# Changing an antibody Fv against ferrous iron transport protein A

The target is bacterial ferrous iron transport protein A: MRNLTHGKLNTEYIIKAVETNDKELKEFLFTLGCYEGETVTIISILAENYVIAVKDARYSIDKDLAEVISI

The starting heavy and light chains, each numbered sequentially, are: VH: EVQLVESGGGLVQPGGSLRLSCAASGFSIRVFPIHWVRQAPGKGLEWVASILAYKGSTSYADSVKGRFTISADTSKNTAYLQMNSLRAEDTAVYYCARNDYKVGPGHFGNFLDYWGQGTLVTVSS VL: DIQMTQSPSSLSASVGDRVTITCRASQSISDALAWYQQKPGKAPKLLIYSADYLQSGVPSRFSGSRSGTDFTLTISSLQPEDFATYYCQQYYSTHLTFGQGTKVEIK

All structures here are modeled, so every effect on binding is a prediction rather than a measurement.

## Heavy CDR-H1 and CDR-H2 at the target's helices

The first mutant changes heavy phenylalanine 32 to asparagine and light tyrosine 92 to asparagine. Heavy Phe32 rests against the target's Phe28, while light Tyr92 has no consistent contact. The pair is expected to hurt, and the starting design remains the incumbent, the best design so far. The mutant cannot be placed reliably on the target. Losing the aromatic pairing is a plausible cause, though the light chain change may contribute.

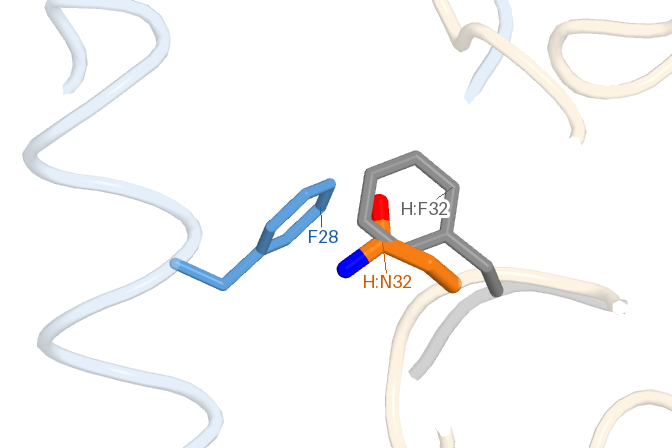
Heavy phenylalanine 32 to asparagine near target Phe28, with the old side chain gray, the new one orange and the target's residues blue. Each close-up shows one of several predicted models, with close polar atoms joined by dashes; the description keeps to bonds found in a majority of the models.

Next comes heavy arginine 30 to proline. Arg30, in CDR-H1, forms salt bridges with the target's Asp22 and Glu24 and also lies against Glu24. This mutant is far inferior by the score, and no dependable complex emerges. Proline cannot pair with those acids, and its ring may also constrain the loop.

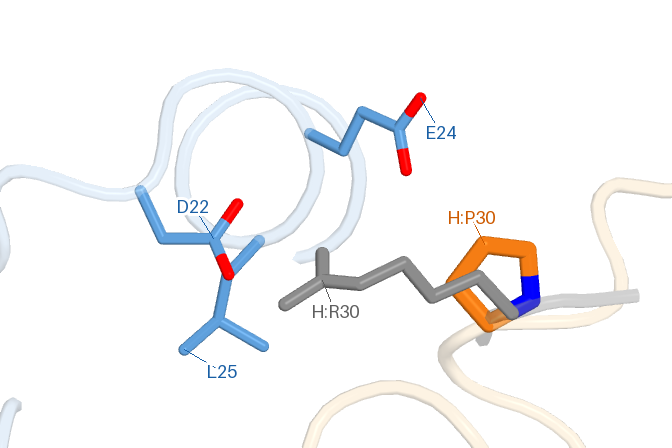
Heavy arginine 30 to proline, with target Asp22, Glu24 and Leu25.

In CDR-H2, heavy tyrosine 54 changes to isoleucine. The tyrosine leans on the target's Leu25 and Leu65 and hydrogen-bonds to Asp62. The change is expected to hurt. Its binding geometry is uncertain, but isoleucine is shorter and has no polar group for Asp62, which may explain the loss.

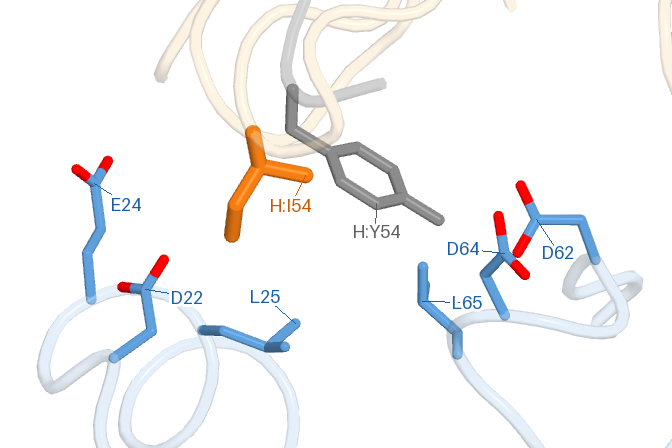
Heavy tyrosine 54 to isoleucine, with target Asp22, Glu24, Leu25, Asp62, Asp64 and Leu65.

Heavy leucine 52, which only grazes the target's Asp62, changes to alanine. By the score the mutant is inferior, and the model settles on no clear placement. So faint a contact does not explain this; the leucine may instead support the shape of CDR-H2.

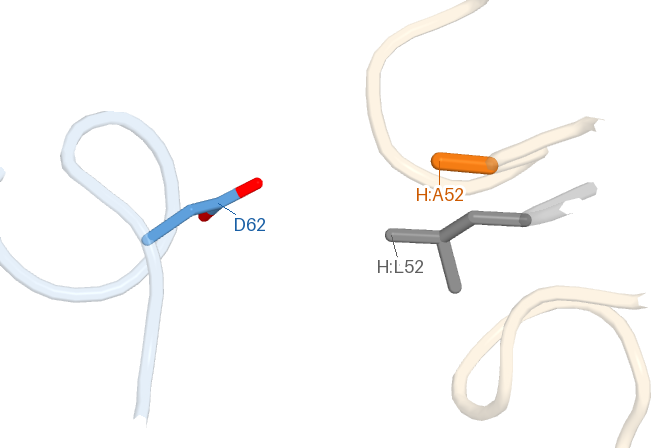
Heavy leucine 52 to alanine beside target Asp62.

## CDR-H1 and the patch around target Glu24 and Phe28

The following change is heavy valine 31 to phenylalanine, at a site that touches the target's Glu24 and Phe28. It is expected to help, and the mutant becomes the incumbent. Phe31 keeps these contacts and reaches Leu25 as well, probably covering more of the helix's hydrophobic face. Its neighbors give some ground: heavy Ser28 loses a hydrogen bond to Glu24, heavy Arg30 no longer lies against Glu24, and heavy Tyr54 leaves Leu25.

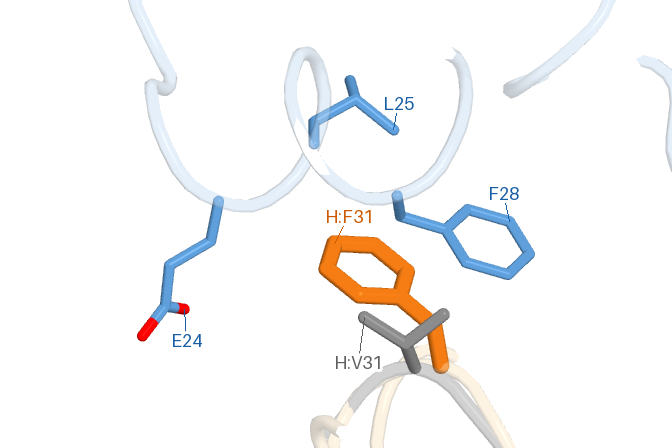
Heavy valine 31 to phenylalanine, with target Glu24, Leu25 and Phe28.

With Phe31 in place, heavy phenylalanine 32 changes to glutamine, replacing a ring that sits on the target's Phe28. The result is inferior by the score. Gln32 still touches Phe28, so contact alone seems insufficient. A flexible polar chain is probably a poorer partner than a second aromatic ring.

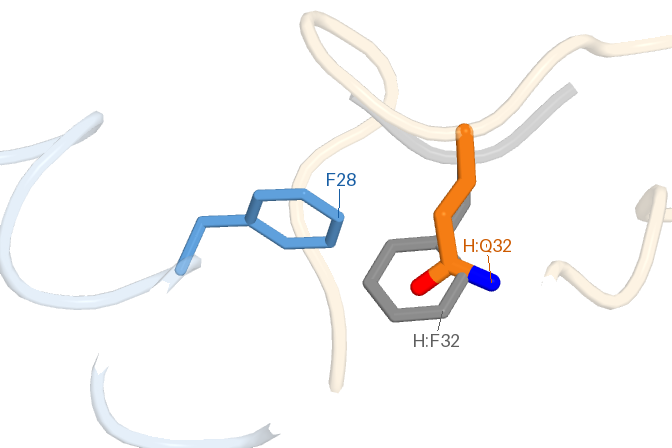
Heavy phenylalanine 32 to glutamine beside target Phe28.

Another mutant takes heavy arginine 30 to glycine, at the site of the salt bridges to the target's Asp22 and Glu24. This is expected to hurt greatly. Gly30 makes no lasting contact, and new packing between heavy Tyr101 and target Ser60 does not compensate. Rigid proline and flexible glycine both fare badly, which points to the missing arginine side chain as the shared cause.

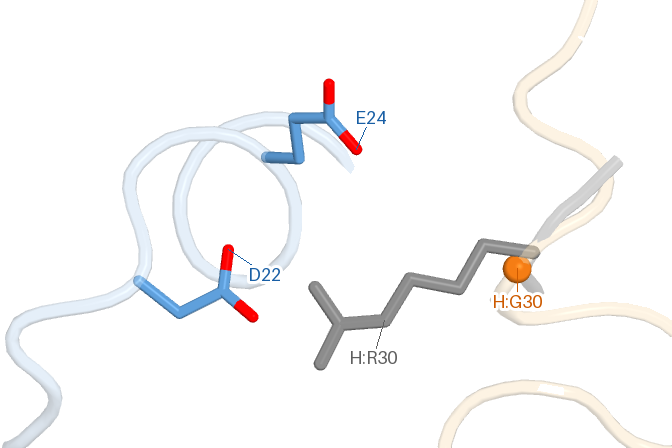
Heavy arginine 30 to glycine, with target Asp22 and Glu24.

Heavy arginine 30 to tyrosine is then paired with heavy tyrosine 54 to isoleucine. In the incumbent, Arg30 bridges the target's Asp22 and Glu24, and Tyr54 rests on Leu65. The score puts this mutant far below the incumbent, and its position on the target is unresolved. Tyrosine offers bulk without positive charge, but Ile54 was unfavorable earlier, so both changes may be responsible.

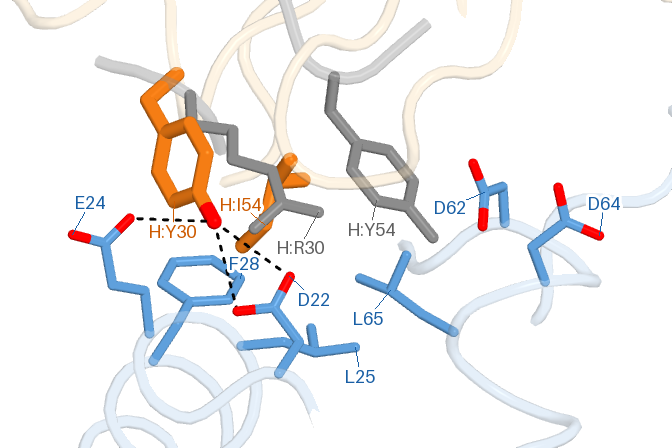
Heavy arginine 30 to tyrosine and tyrosine 54 to isoleucine, with target Asp22, Glu24, Leu25, Phe28, Asp62, Asp64 and Leu65.

Heavy phenylalanine 31, which covers the target's Glu24, Leu25 and Phe28, now changes to isoleucine. Superior by the score, this mutant takes over as the incumbent. Ile31 touches the same residues, while heavy Ser28 and Arg30 recover their lost contacts with Glu24 and heavy Tyr54 returns to Leu25. Isoleucine appears long enough to reach farther than valine, yet compact enough to leave its neighbors undisturbed.

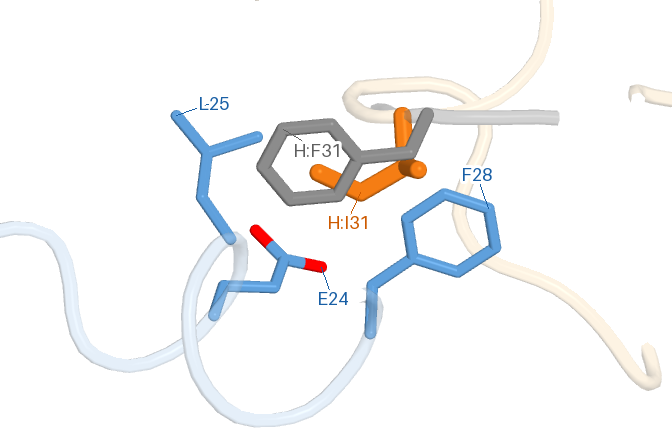
Heavy phenylalanine 31 to isoleucine, with target Glu24, Leu25 and Phe28.

## CDR-H3, the target's strands and the neighboring loops

The next mutant combines heavy isoleucine 31 to phenylalanine with heavy phenylalanine 108 to proline. Ile31 lies on the target's Glu24, Leu25 and Phe28, and Phe108, in CDR-H3, on Leu46. Together the changes are expected to hurt. Phe31 keeps the helix contacts, Pro108 meets Val51, and heavy His107 takes up Leu46. However, heavy Arg30 stops packing against Glu24 and heavy Tyr54 loses its hydrogen bond to Asp62. Phe31 has already scored below Ile31, so the proline need not be at fault.

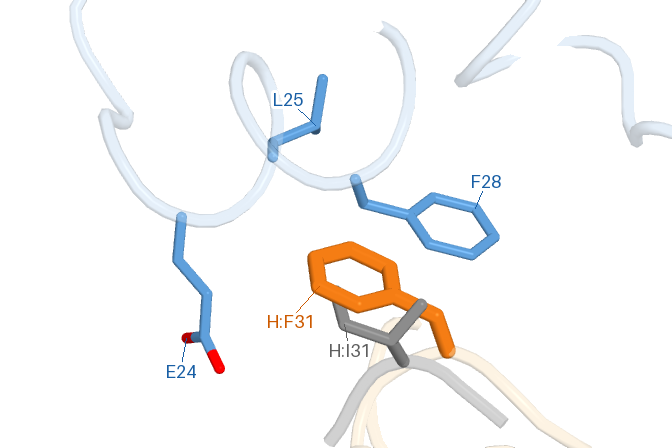
Heavy isoleucine 31 to phenylalanine, with target Glu24, Leu25 and Phe28.

Three heavy chain changes follow: tyrosine 54 to arginine, valine 103 to threonine and phenylalanine 108 to proline. Tyr54 touches the target's Leu25, Leu65 and Asp62, and Phe108 touches Leu46. Val103 lies along Arg58, Tyr59 and Ser60, with a backbone-to-backbone hydrogen bond to Arg58. The combination is expected to help and becomes the incumbent.

Arg54 forms a salt bridge with Asp62 and still rests on Leu65. Thr103, shaped much like valine, keeps the old contacts and adds Val51. Pro108 settles against Leu46, Asn49 and Val51, with heavy His107 joining it on Leu46. Heavy Pro105 trades a backbone hydrogen bond to Arg58 for packing, while heavy Lys55 loses its salt bridge to Asp64 and heavy Arg30 its packing on Glu24. Better charge pairing and broader coverage of the strands may both matter, but no single change can be credited.

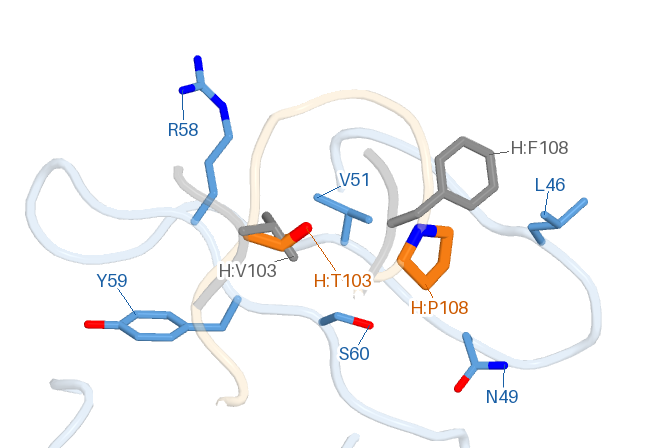
Heavy valine 103 to threonine and phenylalanine 108 to proline, with target Leu46, Asn49, Val51, Arg58, Tyr59 and Ser60.

Heavy glycine 106, whose backbone hydrogen-bonds to the target's Ser44, changes to serine. The score is about level, and the incumbent stays. Ser106 only brushes Ser44, suggesting that the bond contributes little or that its loss is offset.

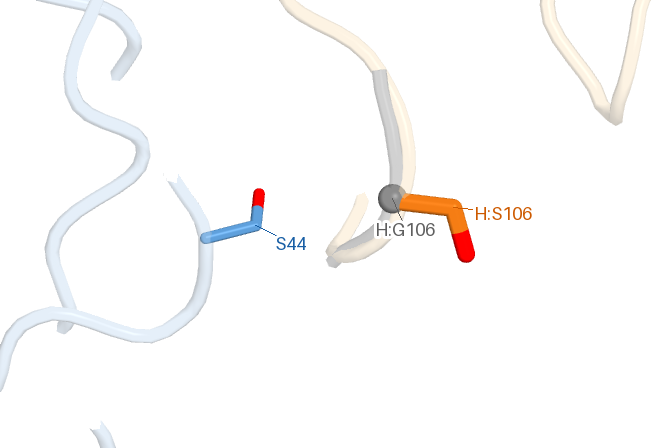
Heavy glycine 106 to serine beside target Ser44.

A mutant spanning both chains changes heavy isoleucine 31 to phenylalanine, heavy proline 105 to aspartate and light aspartate 52 to serine. Ile31 sits on the target's Glu24, Leu25 and Phe28, Pro105 rests on Arg58, and light Asp52 makes no regular contact. This set is inferior by the score. Asp105 gains a salt bridge to Arg58, heavy Lys55 regains Asp64, and heavy Tyr101 meets Tyr59. Phe31 holds its patch and light Ser52 stays clear of the target, but heavy Ser28 loses its bond to Glu24 and heavy Thr103 leaves Ser60. The effect of Phe31 may be masking those of the other changes.

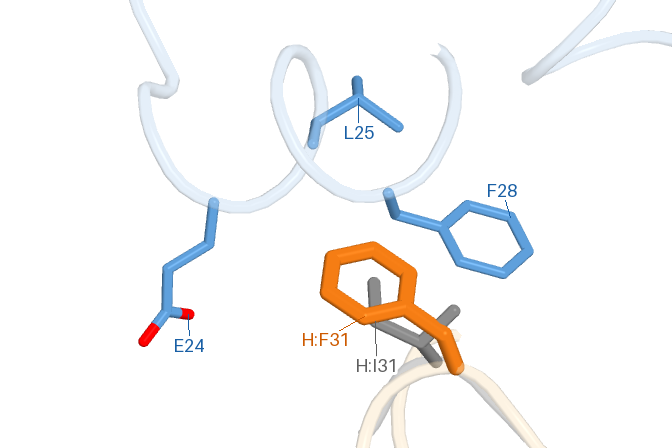
Heavy isoleucine 31 to phenylalanine, with target Glu24, Leu25 and Phe28.

In the heavy chain, isoleucine 31 next changes to aspartate, arginine 54 to tyrosine and lysine 55 to proline. Ile31 covers the helix around the target's Phe28, Arg54 and Lys55 both pair with Asp62, and Arg54 also touches Leu65. The trio is expected to hurt severely, and it yields no trustworthy model of the complex. Placing an acid near Glu24 and a hydrophobic patch while removing the positive charges facing Asp62 is a likely explanation, though the effects cannot be separated.

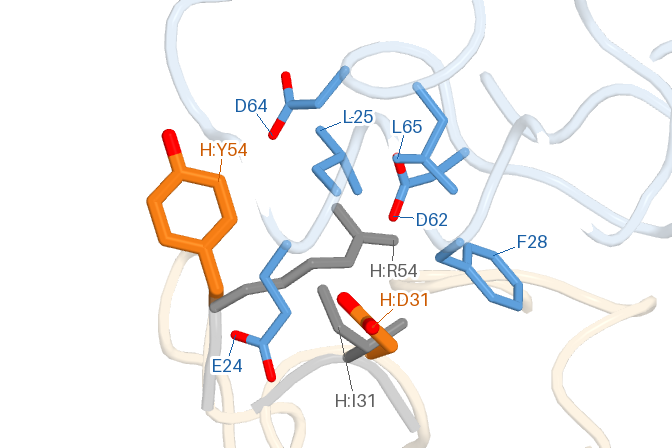
Heavy arginine 54 to tyrosine and isoleucine 31 to aspartate, overlaid on the incumbent's pose, with target Glu24, Leu25, Phe28, Asp62, Asp64 and Leu65.

Heavy isoleucine 31 to phenylalanine is now made alone, again at the target's Glu24, Leu25 and Phe28. The mutant proves inferior by the score. Phe31 retains those contacts, heavy Lys55 reaches Asp64 and heavy Tyr101 touches Tyr59, but heavy Ser28 loses its hydrogen bond to Glu24. This isolates the preference for isoleucine and fits the idea that the ring crowds its neighbors.

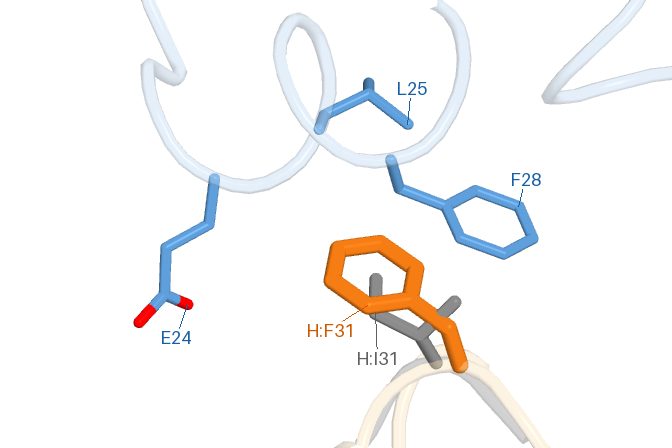
Heavy isoleucine 31 to phenylalanine, shown against target Glu24, Leu25 and Phe28.

Within CDR-H3, heavy aspartate 100 to serine accompanies heavy glycine 106 to serine. Asp100 has no stable contact with the target, while the Gly106 backbone bonds to Ser44. The pair is expected to help, giving a new incumbent. Ser100 also stays off the target and Ser106 just skims Ser44, yet heavy Lys55 recovers its salt bridge to Asp64 and light Tyr53 hydrogen-bonds to Arg58. Since Ser106 alone made little difference, Ser100 probably matters, by itself or with its partner. It may act indirectly, by adjusting the loop or removing negative charge from a binder that faces several acids.

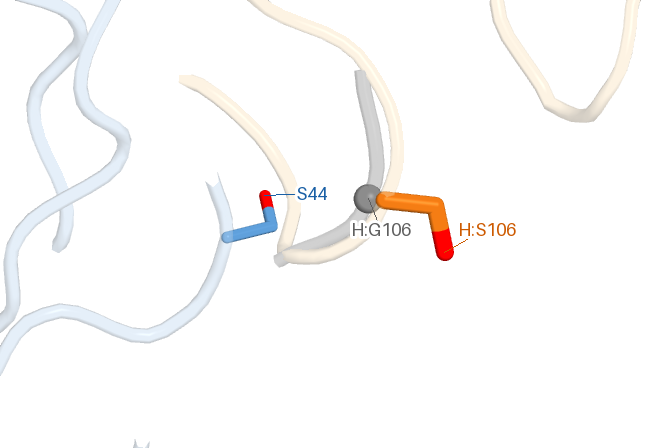
Heavy glycine 106 to serine, shown with target Ser44.

Heavy glycine 104, in slight contact with the target's Val51 and Arg58, changes to leucine. This is expected to hurt a great deal. Leu104 finds no steady partner, heavy Pro108 leaves Val51, heavy Lys55 loses Asp64, and heavy Ser28 no longer packs against Glu24. Such scattered losses suggest that the loop needs glycine's small size or backbone freedom to seat the antibody.

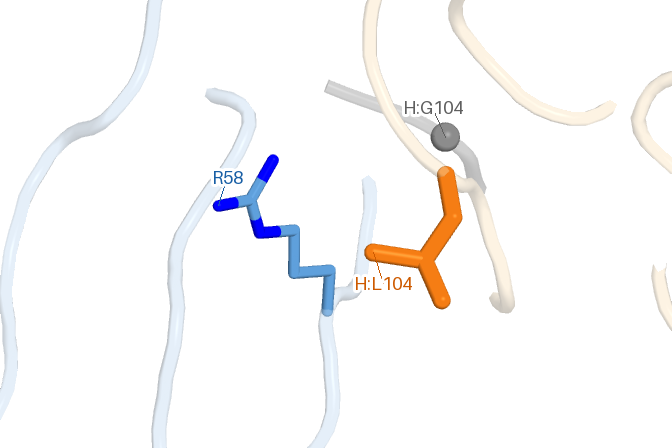
Heavy glycine 104 to leucine beside target Arg58.

## The whole interface

The best design overall is the incumbent carrying heavy Ile31, Arg54, Ser100, Thr103, Ser106 and Pro108, with the light chain unchanged. It is far superior to the start by the score, and its interface is modeled with confidence.

Its sequences are: VH: EVQLVESGGGLVQPGGSLRLSCAASGFSIRIFPIHWVRQAPGKGLEWVASILARKGSTSYADSVKGRFTISADTSKNTAYLQMNSLRAEDTAVYYCARNSYKTGPSHPGNFLDYWGQGTLVTVSS VL: DIQMTQSPSSLSASVGDRVTITCRASQSISDALAWYQQKPGKAPKLLIYSADYLQSGVPSRFSGSRSGTDFTLTISSLQPEDFATYYCQQYYSTHLTFGQGTKVEIK

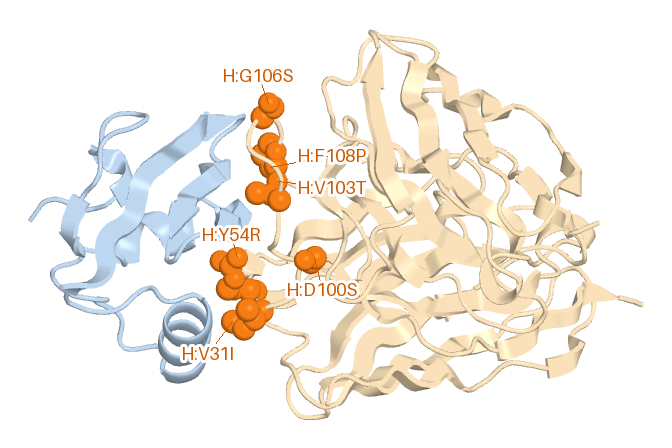
The final complex, with the target pale blue, the binder pale orange and the side chains that differ from the start as orange spheres.

The predictions favor positive side chains opposite the target's acids: heavy Arg30 at Asp22 and Glu24, heavy Arg54 at Asp62, and heavy Lys55 at Asp62 and Asp64. Arg30 has the clearest support, since the other two were only introduced or removed alongside further changes. For the helical patch at Leu25 and Phe28, they favor a medium-sized hydrophobic residue at heavy 31, best isoleucine among those tried, and an aromatic ring at heavy 32.

On the strands, the favored CDR-H3 pairs backbone to backbone, heavy Tyr101 with target Ser60 and heavy Thr103 with target Arg58. Compact Thr103 and Pro108 cover Val51, and Pro108 joins heavy His107 on Leu46. Heavy Gly104 and Leu52 are worth keeping despite their faint contacts.

The predictions argue against removing the charge at heavy 30, using polar side chains at heavy 32, placing isoleucine at heavy 54 or adding bulk at heavy 104. At heavy 31, they disfavor a ring in place of isoleucine and, less certainly, an acid.